The target is mouse mitochondrial acyl carrier protein.

Target sequence: SDAPPLTLDGIKDRVLYVLKLYDKIDPEKLSVNSHFMKDLGLDSLDQVEIIMAMEDEFGFEIPDIDAEKLMCPQEIVDYIADKKDVYE

Starting minibinder sequence: MSRRERFAERLRELVRAFQELGPDDREGIREFLERSRDVIREFRESSELFRELLREYDRVIENLESEEIRRNVYEIARNLIERAVEIFRAFQ

A model of the two together, with the target as the first chain:
């Protein structure tokens, strides 16, 4: 395939893109370190829905035991990077 | 796949089903509530928190015709499934 390799910046851009589409997130409050509950005012169901949207975007499932630990965009980025073996 | 992992997948399916409901789809919300109750009841967790949640499901389902519940049924259903997720995650 001719697709460019997946990079850390690419993962970050896609994670933030997905989050900007979530109607309950104020885009002015969104940064890579914004905590879903503490900073963005979301609840546990919102967090599950966000993880499901990430699974759809990146094309793989995130088991709940891992998913429940991902509480800000940076943690999602790091998780995806680890699972996709992306280092740069 | 462990019993806990199986239940987590059932909860995930419920969350997707809820996402597809419109706030005015009373028949769909009723079916969702009954399905959710059955899933949680099947898990058979002995936690008092799950028993309290199931009693709330029963109360809501039995009183769907009341004006209070009918007017707020979408938000009630959302709150119930959100509580199920919170209780489940507290058990590790």
């Amino acid at each position: 395939s001719d697709a460019p390799p997946l990079t850390l910046d690419g993962i970050k851009d896609r994670v933030l893109y997905v989050l900007k589409l979530y109607d309950k997130i104020d885009p002015e409050k969104l940064s890579v370190n914004s905590h879903f509950m503490k900073d963005l005012g979301l609840d546990s169901l919102d967090q599950v829905e966000i993880i499901m949207a990430m699974e759809d975007e990146f094309g793989f499932e995130i088991p709940d035991i891992d998913a429940e630990k991902l509480m800000c965009p940076q943690e999602i980025v790091d998780y995806i990077a680890d699972k996709k073996d992306v280092y740069e | 796949m462990s019993r806990r992992e199986r239940f987590a997948e059932r909860l995930r399916e419920l969350v997707r089903a809820f996402q597809e409901l419109g706030p005015d789809d009373r028949e769909g919300i009723r079916e969702f509530l009954e399905r959710s109750r059955d899933v949680i009841r099947e898990f058979r967790e002995s936690s008092e928190l799950f028993r309290e949640l199931l009693r709330e499901y029963d109360r809501v389902i039995e009183n769907l015709e009341s004006e209070e519940i009918r007017r707020n049924v979408y938000e009630i259903a959302r709150n119930l499934i959100e509580r199920a997720v919170e209780i489940f995650r507290a058990f590790q």

All structures and binding outcomes here are computed predictions, and none has been measured in an assay.

Step 1. What does E82Q, in the binder's fourth helix, do to the starting design?

Prediction: The variant ranks far better and becomes the best design so far. Binder E82 rests against target D43 and L45, placing its negative charge beside that of D43. Glutamine has a similar shape but no charge, so it keeps both contacts, and it adds a hydrogen bond to target S44. Relief of the repulsion and the new bond probably both help.

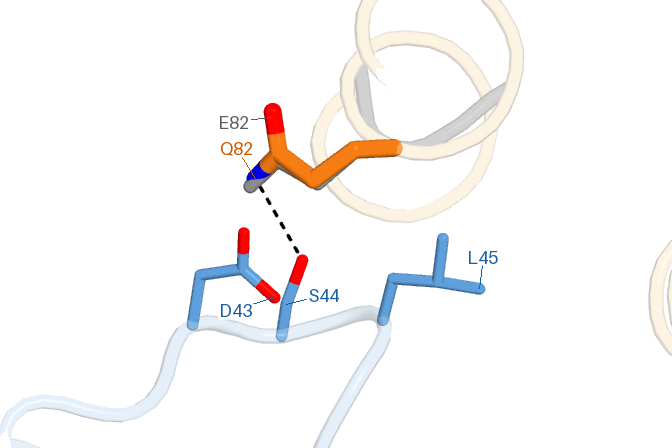
E82Q beside target D43, S44 and L45, with the old side chain in gray, the new one in orange and target residues in blue. Each close-up shows one of several predicted models, with close polar atoms joined by dashes; a bond that most other predictions lack is treated as absent in the text.

Step 2. How does Q82W, an aromatic side chain at the same position, compare?

Prediction: It is tolerated, ranking about the same, and Q82 stays. Like glutamine, tryptophan lies against target D43 and L45 and hydrogen-bonds to S44. The site seems to have room for a large neutral residue without rewarding the extra bulk.

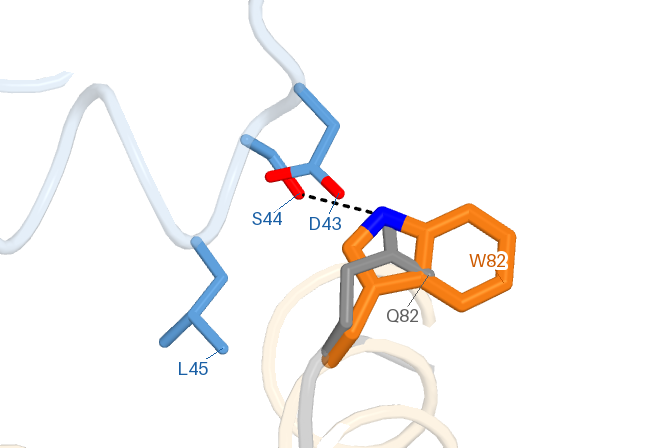
Q82W with target D43, S44 and L45.

Step 3. What follows from R59E+Q82N, in the binder's third and fourth helices?

Prediction: The ranking is essentially unchanged, and neither mutation is kept. Binder position 59 has no lasting contact with the target as either residue. The shorter N82 still meets target D43 and L45, and hydrogen-bonds to the backbone of S44 and L45. Elsewhere, binder F18 settles against target L45 while binder R16 loses its salt bridge to target D56, so gains and losses may cancel.

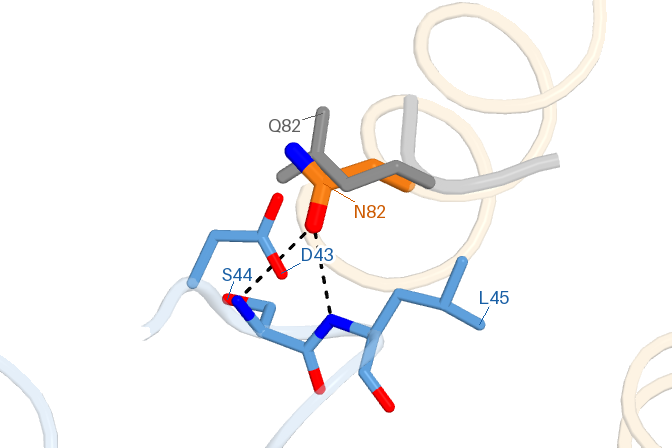
Q82N, from R59E+Q82N, with target D43, S44 and L45.

Step 4. What about Q82N on its own?

Prediction: It ranks far worse and is dropped. Where Q82 touches target D43 and L45 and bonds to S44, this variant cannot be placed reliably on the target at all. A neutral residue here is evidently not sufficient. The only difference from step 3 is at binder position 59, which makes no steady contact, so the contacts do not explain the gap.

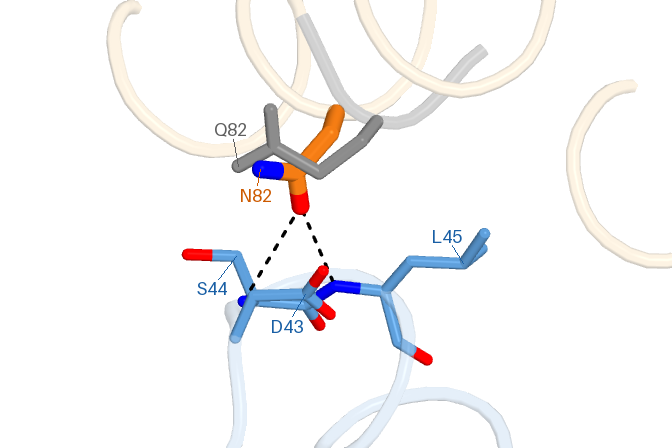
Q82N alone, with target D43, S44 and L45.

Step 5. How does the design respond to R16Y in its first helix?

Prediction: The mutation is strongly damaging, so R16 stays. The arginine lies along target M52 and forms a salt bridge with target D56. Tyrosine preserves the M52 contact but has no positive charge to offer D56, and binder Q82 also loses contact with target D43. The missing salt bridge is a likely contributor, although step 3 loses it with no net cost.

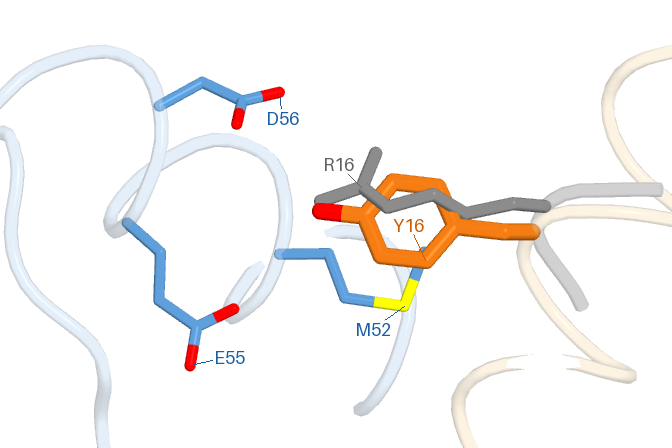
R16Y with target M52, E55 and D56.

Step 6. What is the effect of R12D+R89E, in the first and fourth helices?

Prediction: The pair ranks far worse and is discarded. In the best design so far, binder R12 forms a salt bridge with target E55 and hydrogen-bonds to the backbone of I62. Binder R89 hydrogen-bonds to target Q47, pairs with D64 and leans on E68. With both charges reversed, no dependable bound arrangement emerges, plausibly because acidic side chains would now face an acidic surface.

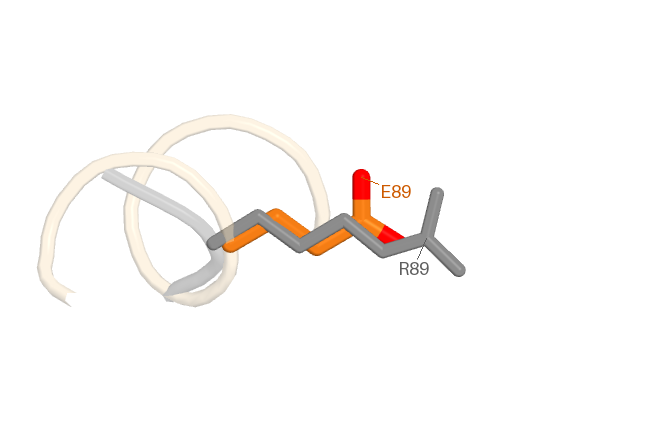
R89E, from R12D+R89E, with the previous binder overlaid on the new pose.

Step 7. How does R89E fare with binder R12 left in place?

Prediction: This too is severely damaging, and R89 is retained. The model no longer settles on a placement for the binder, so this reversal is enough by itself. Glutamate cannot replace the salt bridge to target D64 and would probably be repelled by both D64 and E68. The separate cost of R12D remains unknown.

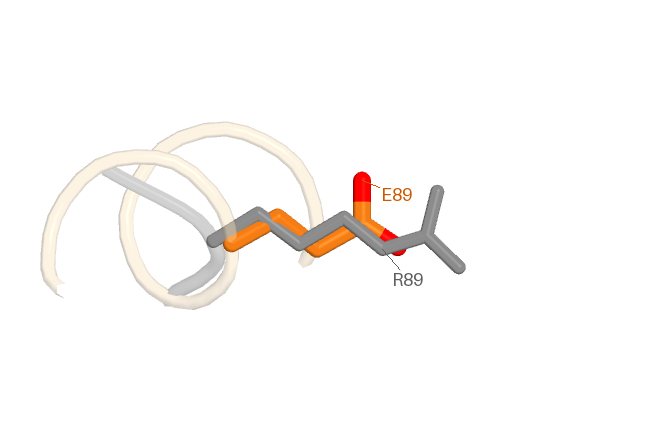
R89E alone, with the previous binder overlaid on the new pose.

Step 8. What happens with A8K in the first helix?

Prediction: The design ranks far worse, and A8 stays. Alanine only grazes target D64, and lysine does no more, forming no salt bridge despite its opposite charge. Meanwhile, binder V15 loses contact with target V48, and binder Q82 loses its hydrogen bond to target S44. The longer side chain may shift how the binder sits.

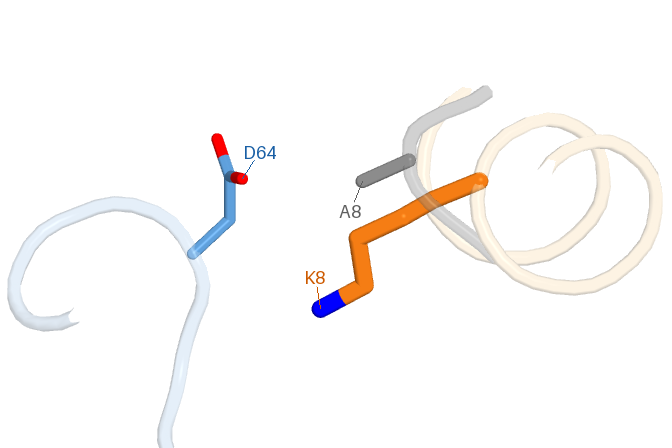
A8K with target D64.

Step 9. Where does V85I, in the fourth helix, rank?

Prediction: It ranks better and is carried forward alongside Q82. Valine touches target S44 and V48, whereas isoleucine, larger by one carbon, touches L45 and V48. Both partners are now hydrophobic, which suggests a closer fit to the nonpolar patch among the target's acidic residues.

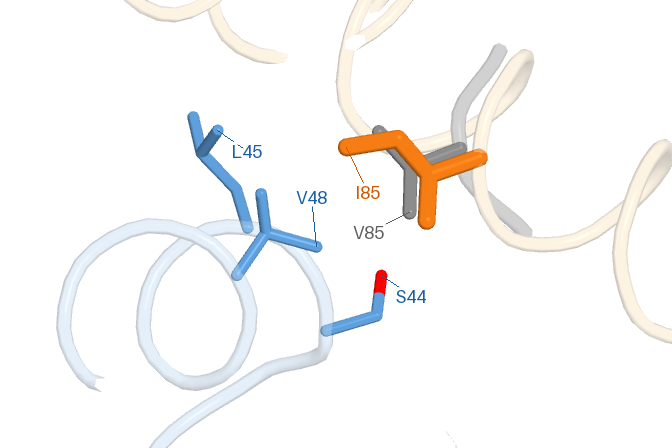
V85I with target S44, L45 and V48.

Step 10. With I85 in place, what does Q82N+F91L do in the same helix?

Prediction: The combination is advantageous, and both mutations join the best design so far. N82 keeps the contacts with target D43 and L45, and trades glutamine's hydrogen bond to S44 for bonds to the backbone of S44 and L45. Binder I85 also gains contact with target S44. Binder position 91 makes no persistent target contact before or after.

The backbone bonds may help, but they also appear in step 3 without a gain, and Q82N alone ranks far worse in step 4. Asparagine's value seems to depend on the rest of the binder, and neither mutation can take the credit separately.

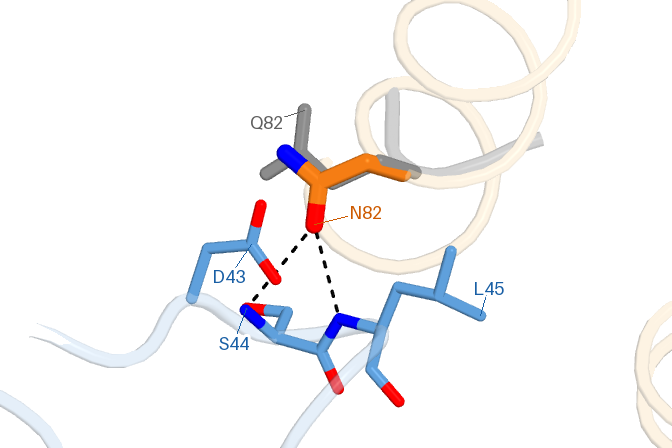
Q82N, from Q82N+F91L, with target D43, S44 and L45.

Step 11. How does R16Y behave in this updated binder?

Prediction: It is again highly damaging and is not kept. Binder R16 contacts target M52 and pairs with D56, while the tyrosine variant this time has no reliable docked position. Similar outcomes in two backgrounds suggest that an aromatic ring cannot stand in for arginine's reach and charge.

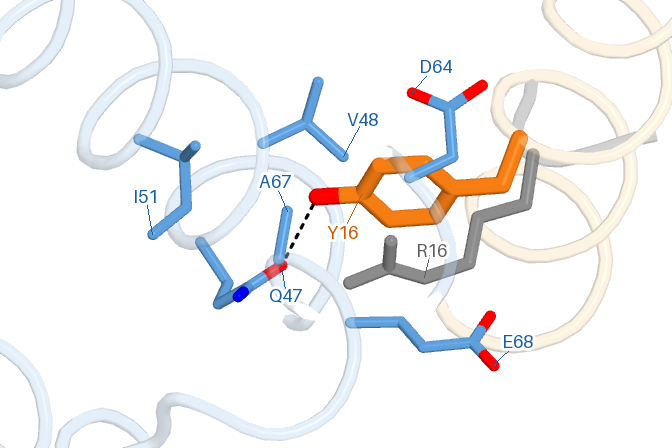
R16Y with the previous binder overlaid on the new pose, showing target Q47, V48, I51, D64, A67 and E68.

Step 12. What comes of F18M+Q19H, at neighboring positions in the first helix?

Prediction: The pair probably ranks worse, and the best design so far stands. Binder F18 brushes target L45, while M18 has no consistent contact. Binder Q19 rests on target E49, which H19 scarcely reaches. Binder E86 gains packing and a hydrogen bond with target S44, but binder R12 and I85 lose their contacts with target M52 and S44, respectively. Looser packing may be the cause, though the two mutations are not tested apart.

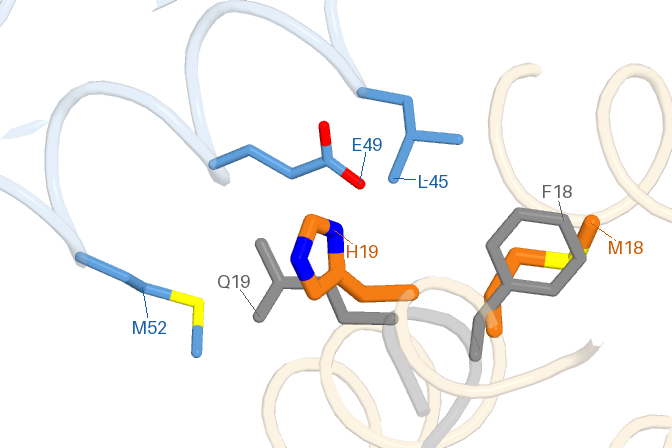
F18M+Q19H with target L45, E49 and M52.

Step 13. What does F88R in the fourth helix change?

Prediction: It is tolerated, ranking about level, and F88 stays. Phenylalanine only skims target D64, whereas arginine forms salt bridges with D64 and E68. However, the adjacent binder R89 loses its own bridge to D64, and binder E86 replaces I85 against target S44. The two arginines may compete for one acidic patch, leaving little net benefit.

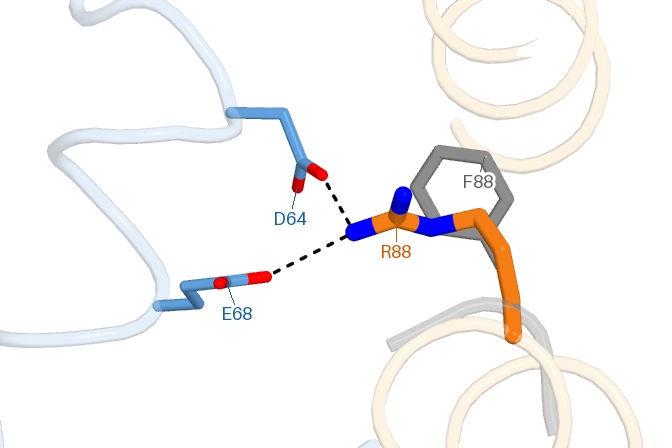
F88R with target D64 and E68.

Step 14. How does R16I+F88V, in the first and fourth helices, compare?

Prediction: It ranks far worse and is set aside. No well-defined complex is predicted. Isoleucine cannot reproduce the salt bridge from binder R16 to target D56, while valine replaces a residue with only a glancing contact to target D64. Given the R16Y results, losing R16 is the likelier cause, but F88V could contribute.

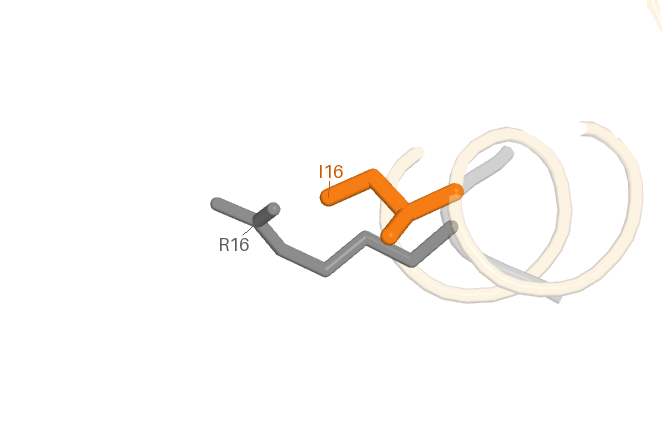
R16I, from R16I+F88V, with the previous binder overlaid on the new pose.

Step 15. What is the result of V15I+R89E, also in the first and fourth helices?

Prediction: The combination is strongly damaging, and neither mutation is adopted. Binder V15 nestles among target L45, V48 and M52, and binder R89 engages target Q47, D64 and E68. After the mutations, the binder's placement is uncertain. R89E alone has the same effect in step 7, so this says little about isoleucine at position 15.

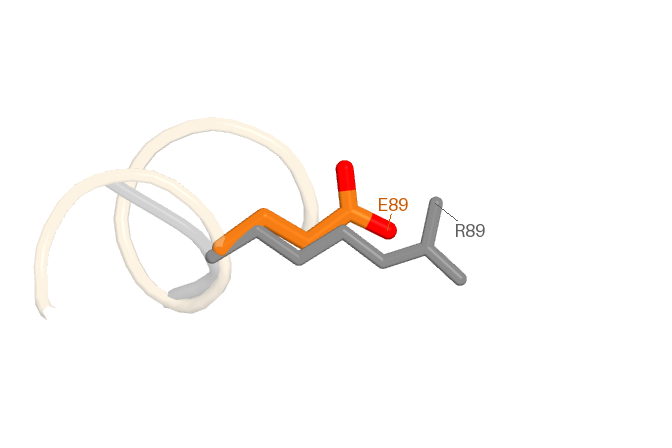
R89E, from V15I+R89E, with the previous binder overlaid on the new pose.

The best design overall is the one from step 10. It differs from the start by E82N+V85I+F91L, ranks far better, and has a confidently predicted interface.

Final sequence: MSRRERFAERLRELVRAFQELGPDDREGIREFLERSRDVIREFRESSELFRELLREYDRVIENLESEEIRRNVYEIARNLINRAIEIFRALQ

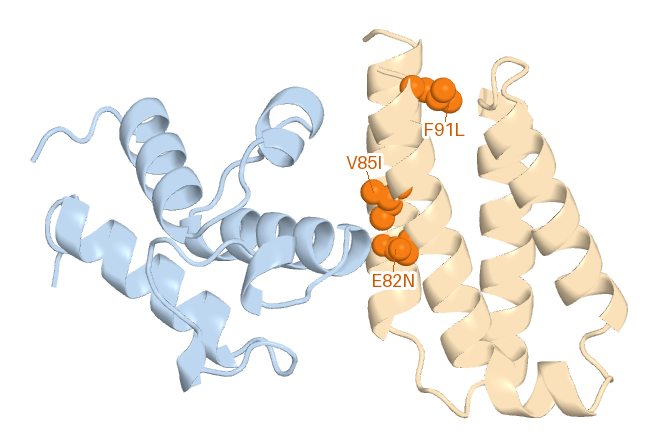
The final complex, with the target in pale blue, the binder in pale orange and the side chains of E82N+V85I+F91L as orange spheres.

Against this target, the predictions favor a binder whose first and fourth helices cover a hydrophobic patch and meet the surrounding acids with positive charge. At the center, binder V15 and I85 supply branched nonpolar side chains that together cover target L45, V48 and M52, with isoleucine preferred over valine at 85.

Around them, binder R12 pairs with target E55, R16 with D56, R78 with D43 and D46, and R89 with D64. Single mutations support keeping arginine at 16 and 89, while the case for R12 and R78 rests on their modelled contacts. Binder position 82 favors a neutral side chain that can hydrogen-bond at target S44. Glutamine and tryptophan rank alike there, and asparagine fares well only alongside other mutations. Binder A8 is better left small, and F18 and Q19 are probably worth keeping.

The predictions argue against glutamate at binder positions 82 and 89, tyrosine in place of R16, and lysine at 8. Nor do they reward positive charge everywhere: a new salt bridge may add nothing when it takes a partner from a neighboring residue.